A surface that mixes oily and polar side chains poses a chemical problem: a binder must cover the oily ones without stranding polar groups that were content in water. Here that surface was a mostly helical site on an Acinetobacter DUF5329 domain-containing protein, and the binder was a nanobody. All structures and outcomes below came from a computer model and remain plausible but untested predictions.

The target: MKKIYFFFTLALICISASSFAKKMEDDEFHRYLKQNNELGQQYHNDLSVAIVTGDRQAIPNKICAIYKISLEQAKIAKENKHLKNSHQAETLATENINNLEAILTPHQKPITKYCQVTKRTNTD

The starting nanobody: QVQLQESGGGLVQAGSSLRLACAATGSTDGFSPEGWYRQAPGKQRGMVAIIRAGGSTEYADSVKGRFTISRDNAKNTVYLQMNSLKPEDTATYYCHARISFKFFGRPSRVDYWGQGTQVTVSS

Computed backbone of the complex, before any changes:
Amino acid sequence: MKKIYFFFTLALICISASSFAKKMEDDEFHRYLKQNNELGQQYHNDLSVAIVTGDRQAIPNKICAIYKISLEQAKIAKENKHLKNSHQAETLATENINNLEAILTPHQKPITKYCQVTKRTNTD
Amino acid sequence: QVQLQESGGGLVQAGSSLRLACAATGSTDGFSPEGWYRQAPGKQRGMVAIIRAGGSTEYADSVKGRFTISRDNAKNTVYLQMNSLKPEDTATYYCHARISFKFFGRPSRVDYWGQGTQVTVSS
């Protein structure tokens, strides 16, 4: 039956999409944002120290650590738009990423190549 | 350690030209020299020329039309071409690099200075 065929096809797409969707309860999202903010502040401080001291290994490590947690926060915030602070969390994450790109502009190297982050491919 | 290495200074006669170079070493990823400042004895350090990431430039009024700042991104080096030098241009010239960033709502600024190169212009 053609209707059953289309239903199974939609179920496969939903399963693939749900592996990237992280729906959270309000308390869980608040704890995530608090933990992510504290970790991000530590990475920010570490980066400032690495820059001042010229620590060639720490600089890329901290730039890419900030990038990774900012990408994750933007994704989680977009998946949880119903929660109180989701808009602010997404804005902060996007601002972080824009500031990282601005840092790399003189070297004409996008953050994705600098951190060697591979975009996840949809399995549609 | 990040280091800014200036070169090209010296003693020249008025009307001569010099070319200063500033190369960044030690931490070149995401950071580059962006400007030149100078300080004469008994004076405060003052801006001479800035080149921004997008290539726009800014000059002190006293050097406009005589000095040109440029960047070679492949060498992570900034140059200052100084033409029609005057005794008033005598100073120690410092290379400057600045990084400003803001993460998780917290701004930071880190400044680097070279050791300086002496330019002396005699009458």
């Amino acid at each position: 039956m053609k209707k059953i065929y289309f239903f199974f096809t939609l179920a496969l797409i939903c399963i693939s999409a749900s592996s990237f969707a992280k729906k959270m309860e309000d308390d869980e999202f608040h704890r995530y944002l608090k933990q992510n903010n504290e970790l991000g502040q530590q990475y920010h401080n570490d980066l400032s120290v690495a820059i001042v001291t010229g620590d060639r290994q720490a600089i890329p490590n901290k730039i890419c650590a900030i990038y990774k947690i900012s990408l994750e926060q933007a994704k989680i915030a977009k998946e949880n738009k119903h929660l109180k602070n989701s808009h602010q969390a997404e804005t902060l994450a996007t601002e972080n990423i824009n500031n990282l790109e601005a840092i790399l502009t003189p070297h004409q190297k996008p953050i994705t190549k600098y951190c060697q982050v591979t975009k996840r491919t949809n399995t549609d | 350690q990040v280091q800014l290495q200036e070169s090209g200074g010296g003693l020249v006669q008025a009307g001569s030209s010099l070319r200063l170079a500033c190369a960044a070493t030690g931490s070149t990823d995401g950071f580059s020299p962006e400007g030149w400042y100078r300080q004469a004895p008994g004076k405060q350090r003052g801006m001479v020329a800035i080149i921004r990431a997008g290539g726009s430039t800014e000059y002190a009024d006293s050097v406009k039309g005589r000095f040109t700042i440029s960047r070679d991104n492949a060498k992570n080096t900034v140059y200052l071409q100084m033409n029609s030098l005057k005794p008033e241009d005598t100073a120690t010239y410092y290379c400057h690099a600045r990084i400003s960033f803001k993460f998780f709502g917290r701004p930071s600024r880190v400044d680097y200075w070279g050791q300086g190169t002496q330019v002396t212009v005699s009458s």

Numbering ran sequentially along each chain, without an antibody scheme. Every replacement was in the nanobody, and each variant was compared with its parent, the best design up to then.

## Position 26

The first variant changed glycine 26 to glutamate in CDR1, where the glycine only grazed target Arg56. This was predicted to be harmless, and the parent stayed. Glu26 formed a salt bridge with Arg56, but such pairs often gain little over being solvated.

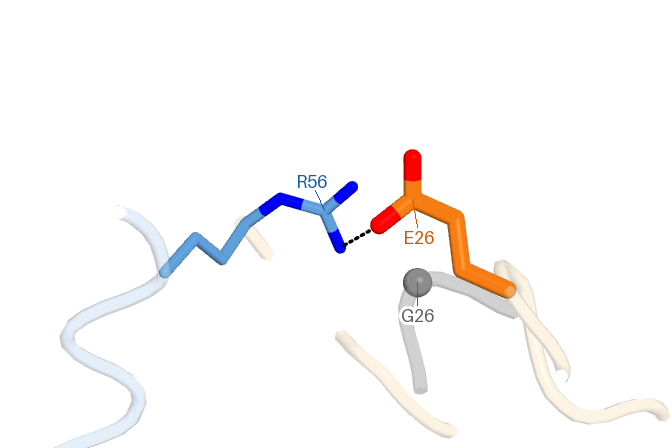
Glycine 26 to glutamate near target Arg56, with the old side chain gray, the new one orange and target residues blue. These views use one predicted model apiece and draw its polar contacts as dashes; some don't hold up in repeat predictions, and the text doesn't count them.

## Positions 106 and 107

In CDR3 came arginine 106 to aspartate and proline 107 to serine; both originals just brushed target His44. The variant was a poorer predicted binder, with no reliable placement. Either the reversed charge or a looser backbone could have been responsible.

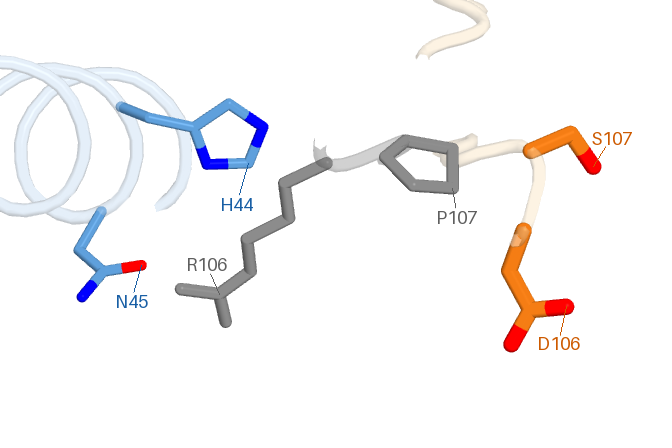
Arginine 106 to aspartate and proline 107 to serine, overlaid on the parent's pose near target His44 and Asn45.

## Position 112

Changing tyrosine 112 to aspartate removed a CDR3 ring that lay against target Ile51 and Val52 and hydrogen-bonded to their backbone. The replacement was predicted to be harmful. The pose became uncertain, perhaps because a short, charged side chain could not cover those oily residues.

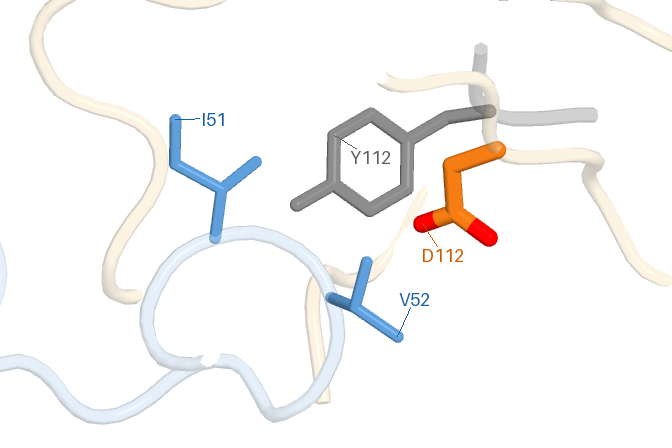
Tyrosine 112 to aspartate beside target Ile51 and Val52.

## Position 103

Next came phenylalanine 103 to glutamine. This CDR3 ring nestled among target His44, Ile66, Asn96, Asn99, Leu100 and Ile103. A poorer predicted binder resulted, without a dependable pose. An amide probably could not replace the ring's broad nonpolar face.

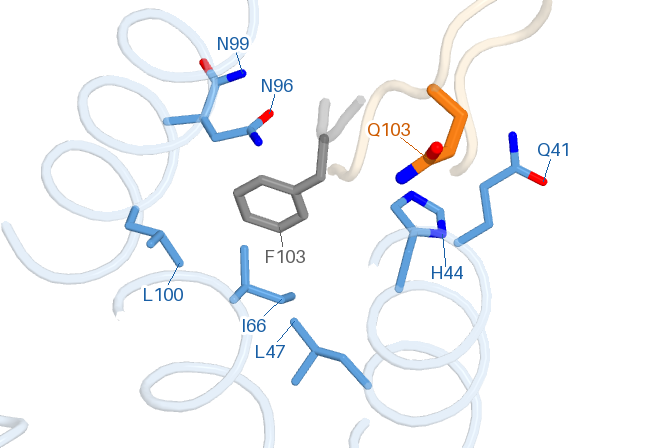
Phenylalanine 103 to glutamine, overlaid on the parent's pose near target His44, Ile66 and Leu100.

## Position 106

Changing arginine 106 to leucine revisited the slight contact with target His44. This variant was a better predicted binder and became the parent. Leu106 rested against target Gln41 and His44, with a backbone hydrogen bond to the latter, and the backbone of binder Phe104 gained one to Gln41. Leucine seemingly settled the loop against the helix.

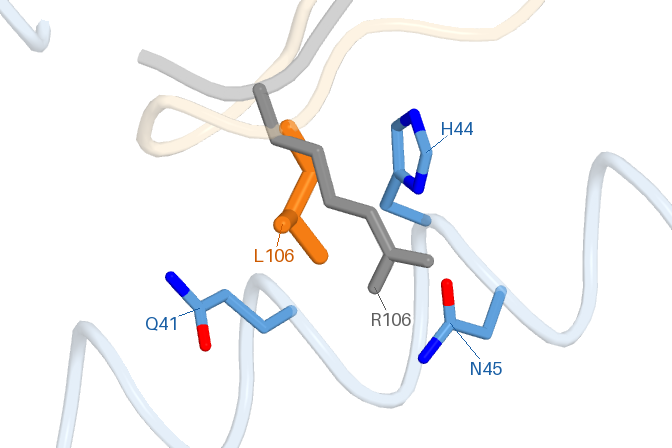
Arginine 106 to leucine beside target Gln41 and His44.

## Position 30

In CDR1, glycine 30 to threonine altered a residue whose backbone hydrogen-bonded to target His107. The replacement was predicted to be helpful and was kept. Thr30 touched target Ile63, and although the loop's bonds to His107 disappeared, binder Asp29 gained others to target Thr105 and Gln108. Threonine may have steadied a flexible loop.

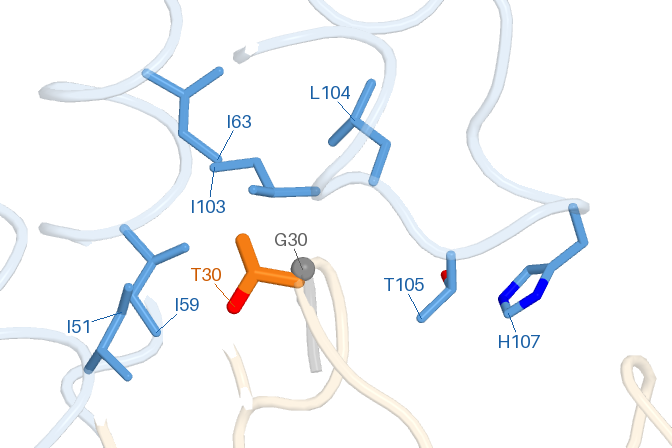
Glycine 30 to threonine near target Ile63, Thr105 and His107.

## Positions 99 and 101

This CDR3 variant combined isoleucine 99 to leucine with phenylalanine 101 to glycine. The isoleucine touched target Ile51 and Ile103, the phenylalanine His44, Ser48 and Ile51. Together they were predicted to be very harmful, leaving no trustworthy pose. A cavity left by the ring was a plausible cause, though neither replacement was tested alone.

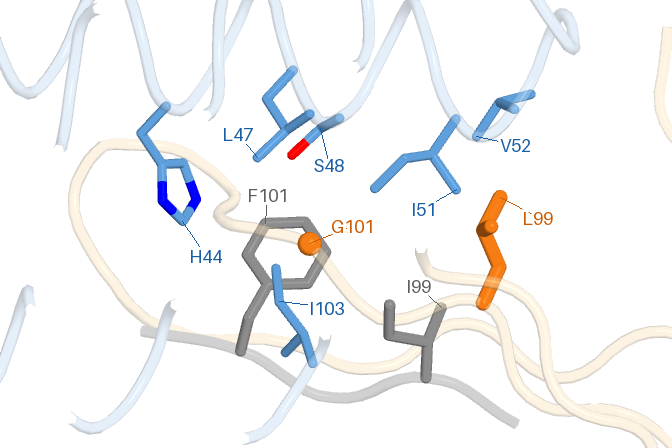
Isoleucine 99 to leucine and phenylalanine 101 to glycine, overlaid on the parent's pose near target His44 and Ile51.

## Positions 27 and 30

In CDR1, serine 27 to glutamine accompanied threonine 30 to methionine; the originals touched target Arg56 and Ile63, respectively. The variant was neither a better nor a poorer predicted binder, so the parent stayed. Gln27 reached target Ile59, and Met30 spread across Ile51, Ile59, Ile63 and Ile103. Losses elsewhere, including binder Asp29's bond to target Gln108, may have cancelled the gain.

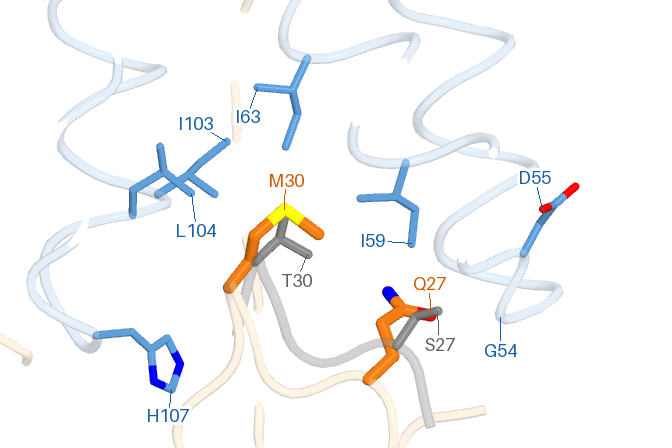
Serine 27 to glutamine and threonine 30 to methionine near target Ile59, Ile63 and Ile103.

## Position 108

With serine 108 to phenylalanine, CDR3 gave up hydrogen bonds to target His44 and Ser48. The result was a much poorer predicted binder that could not be placed reliably. The ring lacked a hydroxyl and probably crowded the helix.

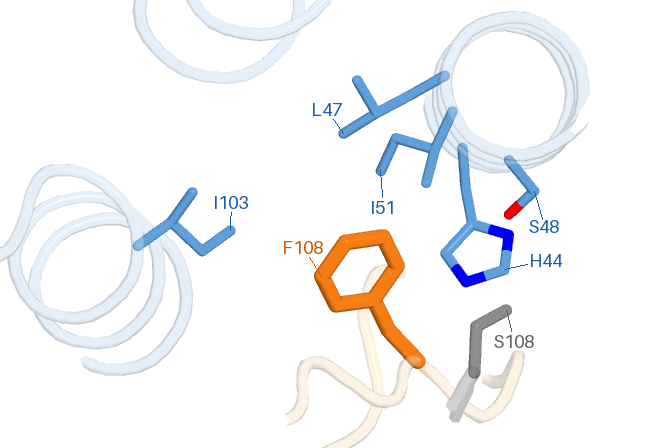
Serine 108 to phenylalanine near target His44 and Ser48.

## Position 103 again

Changing phenylalanine 103 to aspartate took the ring from its pocket by target His44, Ile66, Leu100 and Ile103. This was predicted to be very harmful. No credible pose emerged, consistent with the cost of burying a charge among nonpolar side chains.

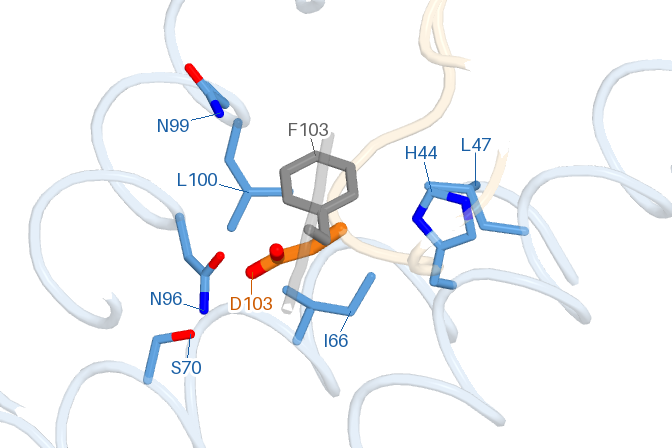
Phenylalanine 103 to aspartate, overlaid on the parent's pose near target Ile66 and Leu100.

## Positions 27 and 29

Now serine 27 to glutamine was paired with aspartate 29 to leucine. The serine touched target Arg56, while the aspartate hydrogen-bonded to Thr105, Gln108 and Tyr114. This much better predicted binder became the parent. Gln27 made no lasting contact, Leu29 lay against target Ile51 and Ile59, and binder Thr30 gained hydrogen bonds to the backbone of target Ile103 and Leu104. Covering the isoleucines probably helped, although the leucine was never tested alone.

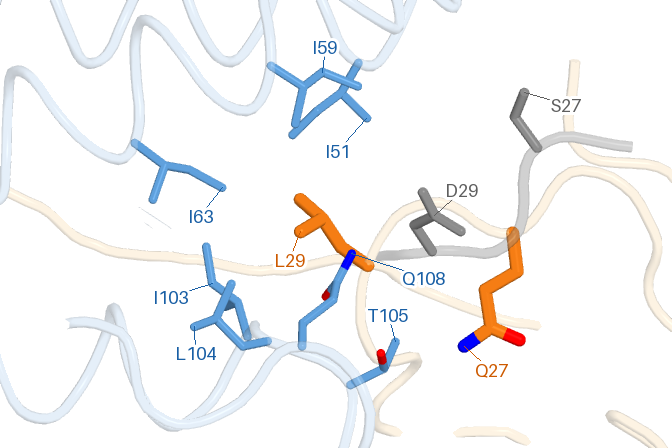
Serine 27 to glutamine and aspartate 29 to leucine near target Ile51 and Ile59.

## Position 28

Changing threonine 28 to aspartate altered a CDR1 residue whose backbone hydrogen-bonded to target Gln108. The replacement was predicted to be very harmful. Asp28 found the backbone of target Thr105 and touched Tyr114, but binder Thr30 lost its bonds to target Ile103 and Thr105. The loop had apparently slipped from a better arrangement.

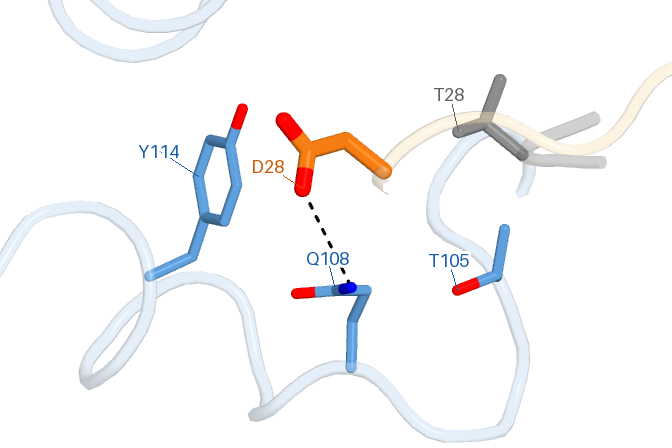
Threonine 28 to aspartate near target Thr105, Gln108 and Tyr114.

## Positions 104 and 107

Here phenylalanine 104 to tyrosine joined proline 107 to serine. The CDR3 phenylalanine lay against target Asn37, Gly40, Ile69 and Asn96, while the proline skimmed His44. The pair gave a poorer predicted binder. Tyr104 added target Leu92 and a hydrogen bond to Gln73, but binder Thr30 and Leu106 each lost a bond. Blame could not be assigned to either replacement.

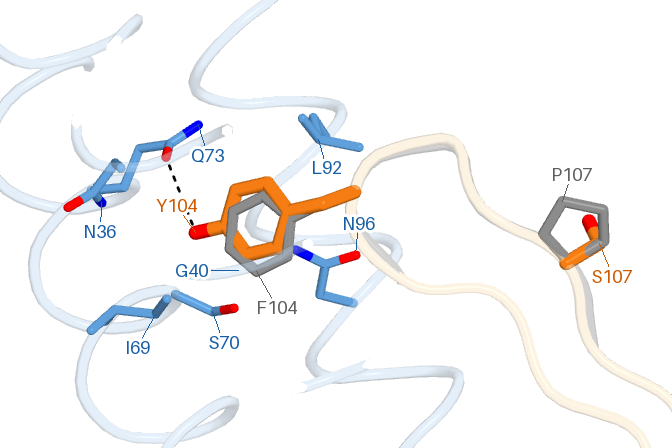
Phenylalanine 104 to tyrosine and proline 107 to serine, with target Ile69, Gln73 and Leu92.

## Position 106 again

Changing leucine 106 to arginine restored the starting residue where leucine touched target Gln41 and His44. The reversal was predicted to be very harmful. Arg106 kept His44 and hydrogen-bonded to target Asn45 but left Gln41, suggesting that leucine's fit was worth more than the extra bond.

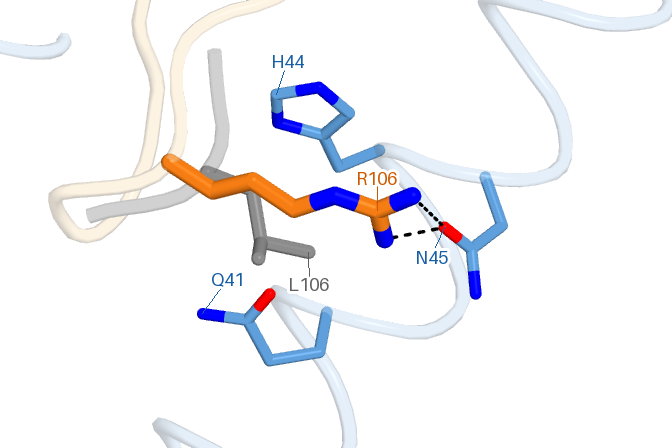
Leucine 106 to arginine beside target Gln41, His44 and Asn45.

## Positions 101 and 103

This variant combined phenylalanine 101 to tryptophan with phenylalanine 103 to leucine. Both rings touched target His44 and Leu47, the first extending to Ile51 and the second to Ile103. It was a much poorer predicted binder. Trp101 hydrogen-bonded to His44, but both positions lost Leu47, and Leu103 missed target Asn99 and Ile103. The pair probably filled the space less well.

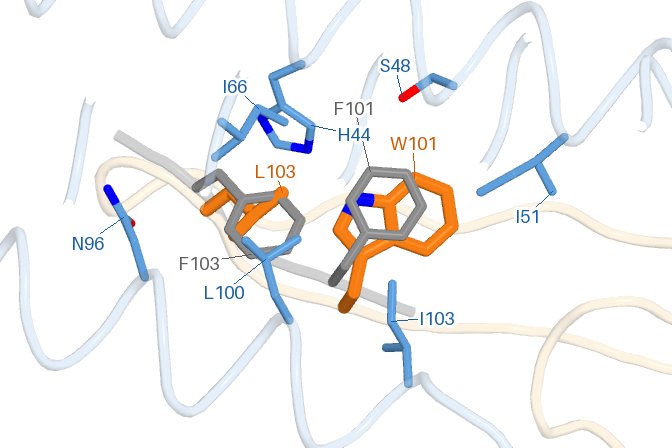
Phenylalanine 101 to tryptophan and phenylalanine 103 to leucine near target His44, Ile51 and Ile103.

## Position 104

Changing phenylalanine 104 to leucine removed the ring lying by target Asn37, Gly40, Ile69 and Asn96. The replacement was predicted to be very harmful, and the pose was unresolved. A flat ring may have suited the shallow space over Gly40 better than a branched chain.

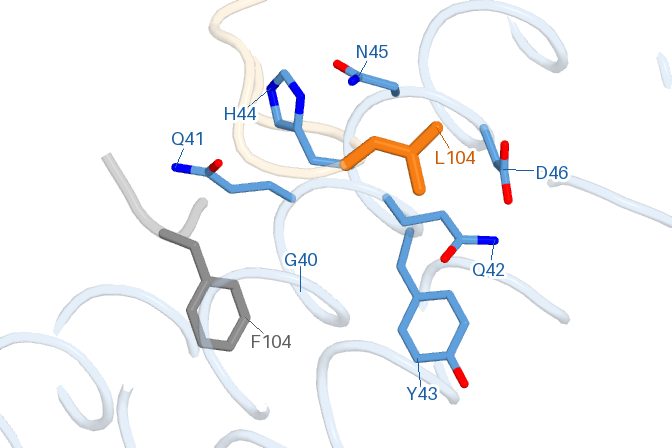
Phenylalanine 104 to leucine, overlaid on the parent's pose near target Gly40 and Gln41.

## Position 110

With valine 110 to tyrosine, CDR3 enlarged a residue that touched target Ile51 and Val52. A much poorer predicted binder resulted. Tyr110 kept both contacts and hydrogen-bonded to target Ser48, but binder Thr30 stopped resting on target Ile103, and binder Phe103 lost target Leu47. The bulk may have shifted the whole interface.

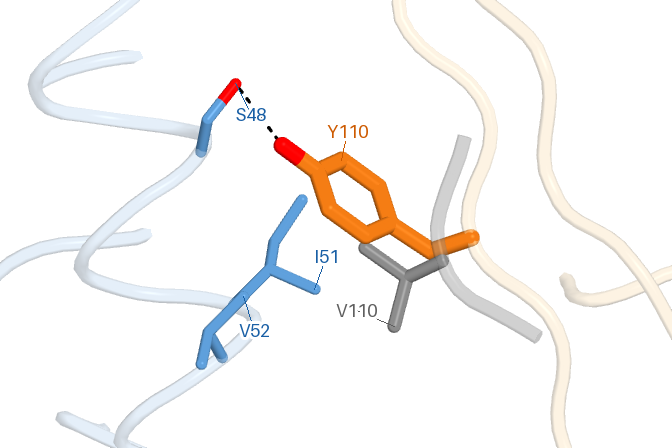
Valine 110 to tyrosine beside target Ser48, Ile51 and Val52.

## Branching at position 106

Changing leucine 106 to isoleucine moved the branch point of the side chain against target Gln41 and His44. This was predicted to be very harmful. Ile106 kept the same contacts, and the lost backbone bond from binder Phe104 to Gln41 hardly explained so large a change.

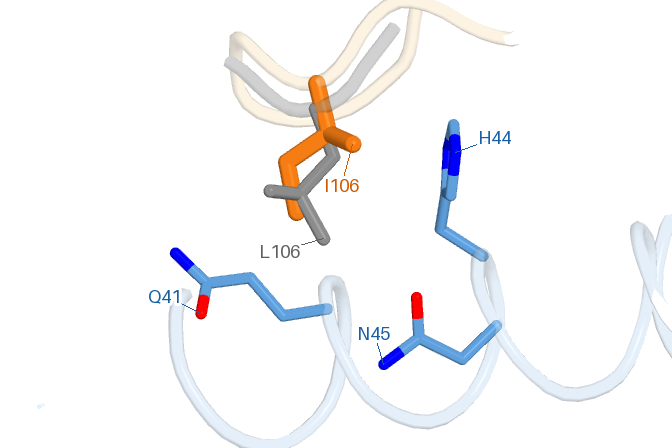
Leucine 106 to isoleucine beside target Gln41 and His44.

## What the predictions favored

The best design carried Gln27, Leu29, Thr30 and Leu106. It was a much better predicted binder than the start, with a confidently modelled interface.

Its sequence: QVQLQESGGGLVQAGSSLRLACAATGQTLTFSPEGWYRQAPGKQRGMVAIIRAGGSTEYADSVKGRFTISRDNAKNTVYLQMNSLKPEDTATYYCHARISFKFFGLPSRVDYWGQGTQVTVSS

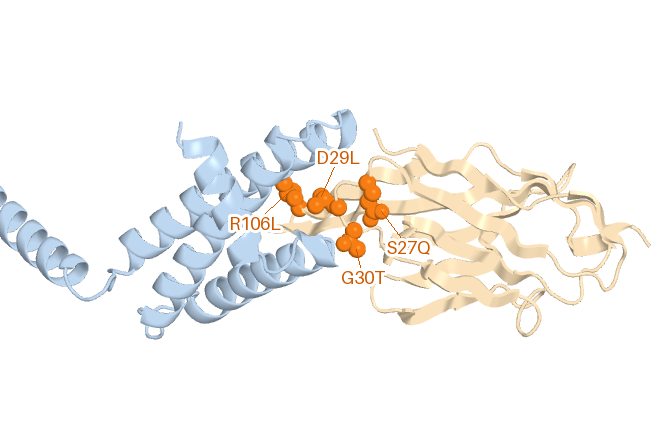
The final complex, with the target pale blue, the binder pale orange and side chains differing from the start as orange spheres.

The predictions favored a CDR3 built around phenylalanines: Phe101 along target His44 to Ile51, Phe103 in the pocket by target Ile66 and Leu100, and Phe104 over target Gly40. Around them they preferred leucine at 106, a small hydrogen-bonding serine at 108, compact valine at 110 and, in the starting design, tyrosine at 112. In CDR1 they favored the loop with nonpolar Leu29 on target Ile51 and Ile59, and Thr30 bonded to the target backbone from Ile103 to Thr105.

They disfavored polar or charged residues at 103, aspartate at 28 or 112, large rings at 108 or 110, and even seemingly mild replacements at 104 and 106. An extra hydrogen bond or salt bridge was no guarantee of progress; close fit across both loops appeared to matter more.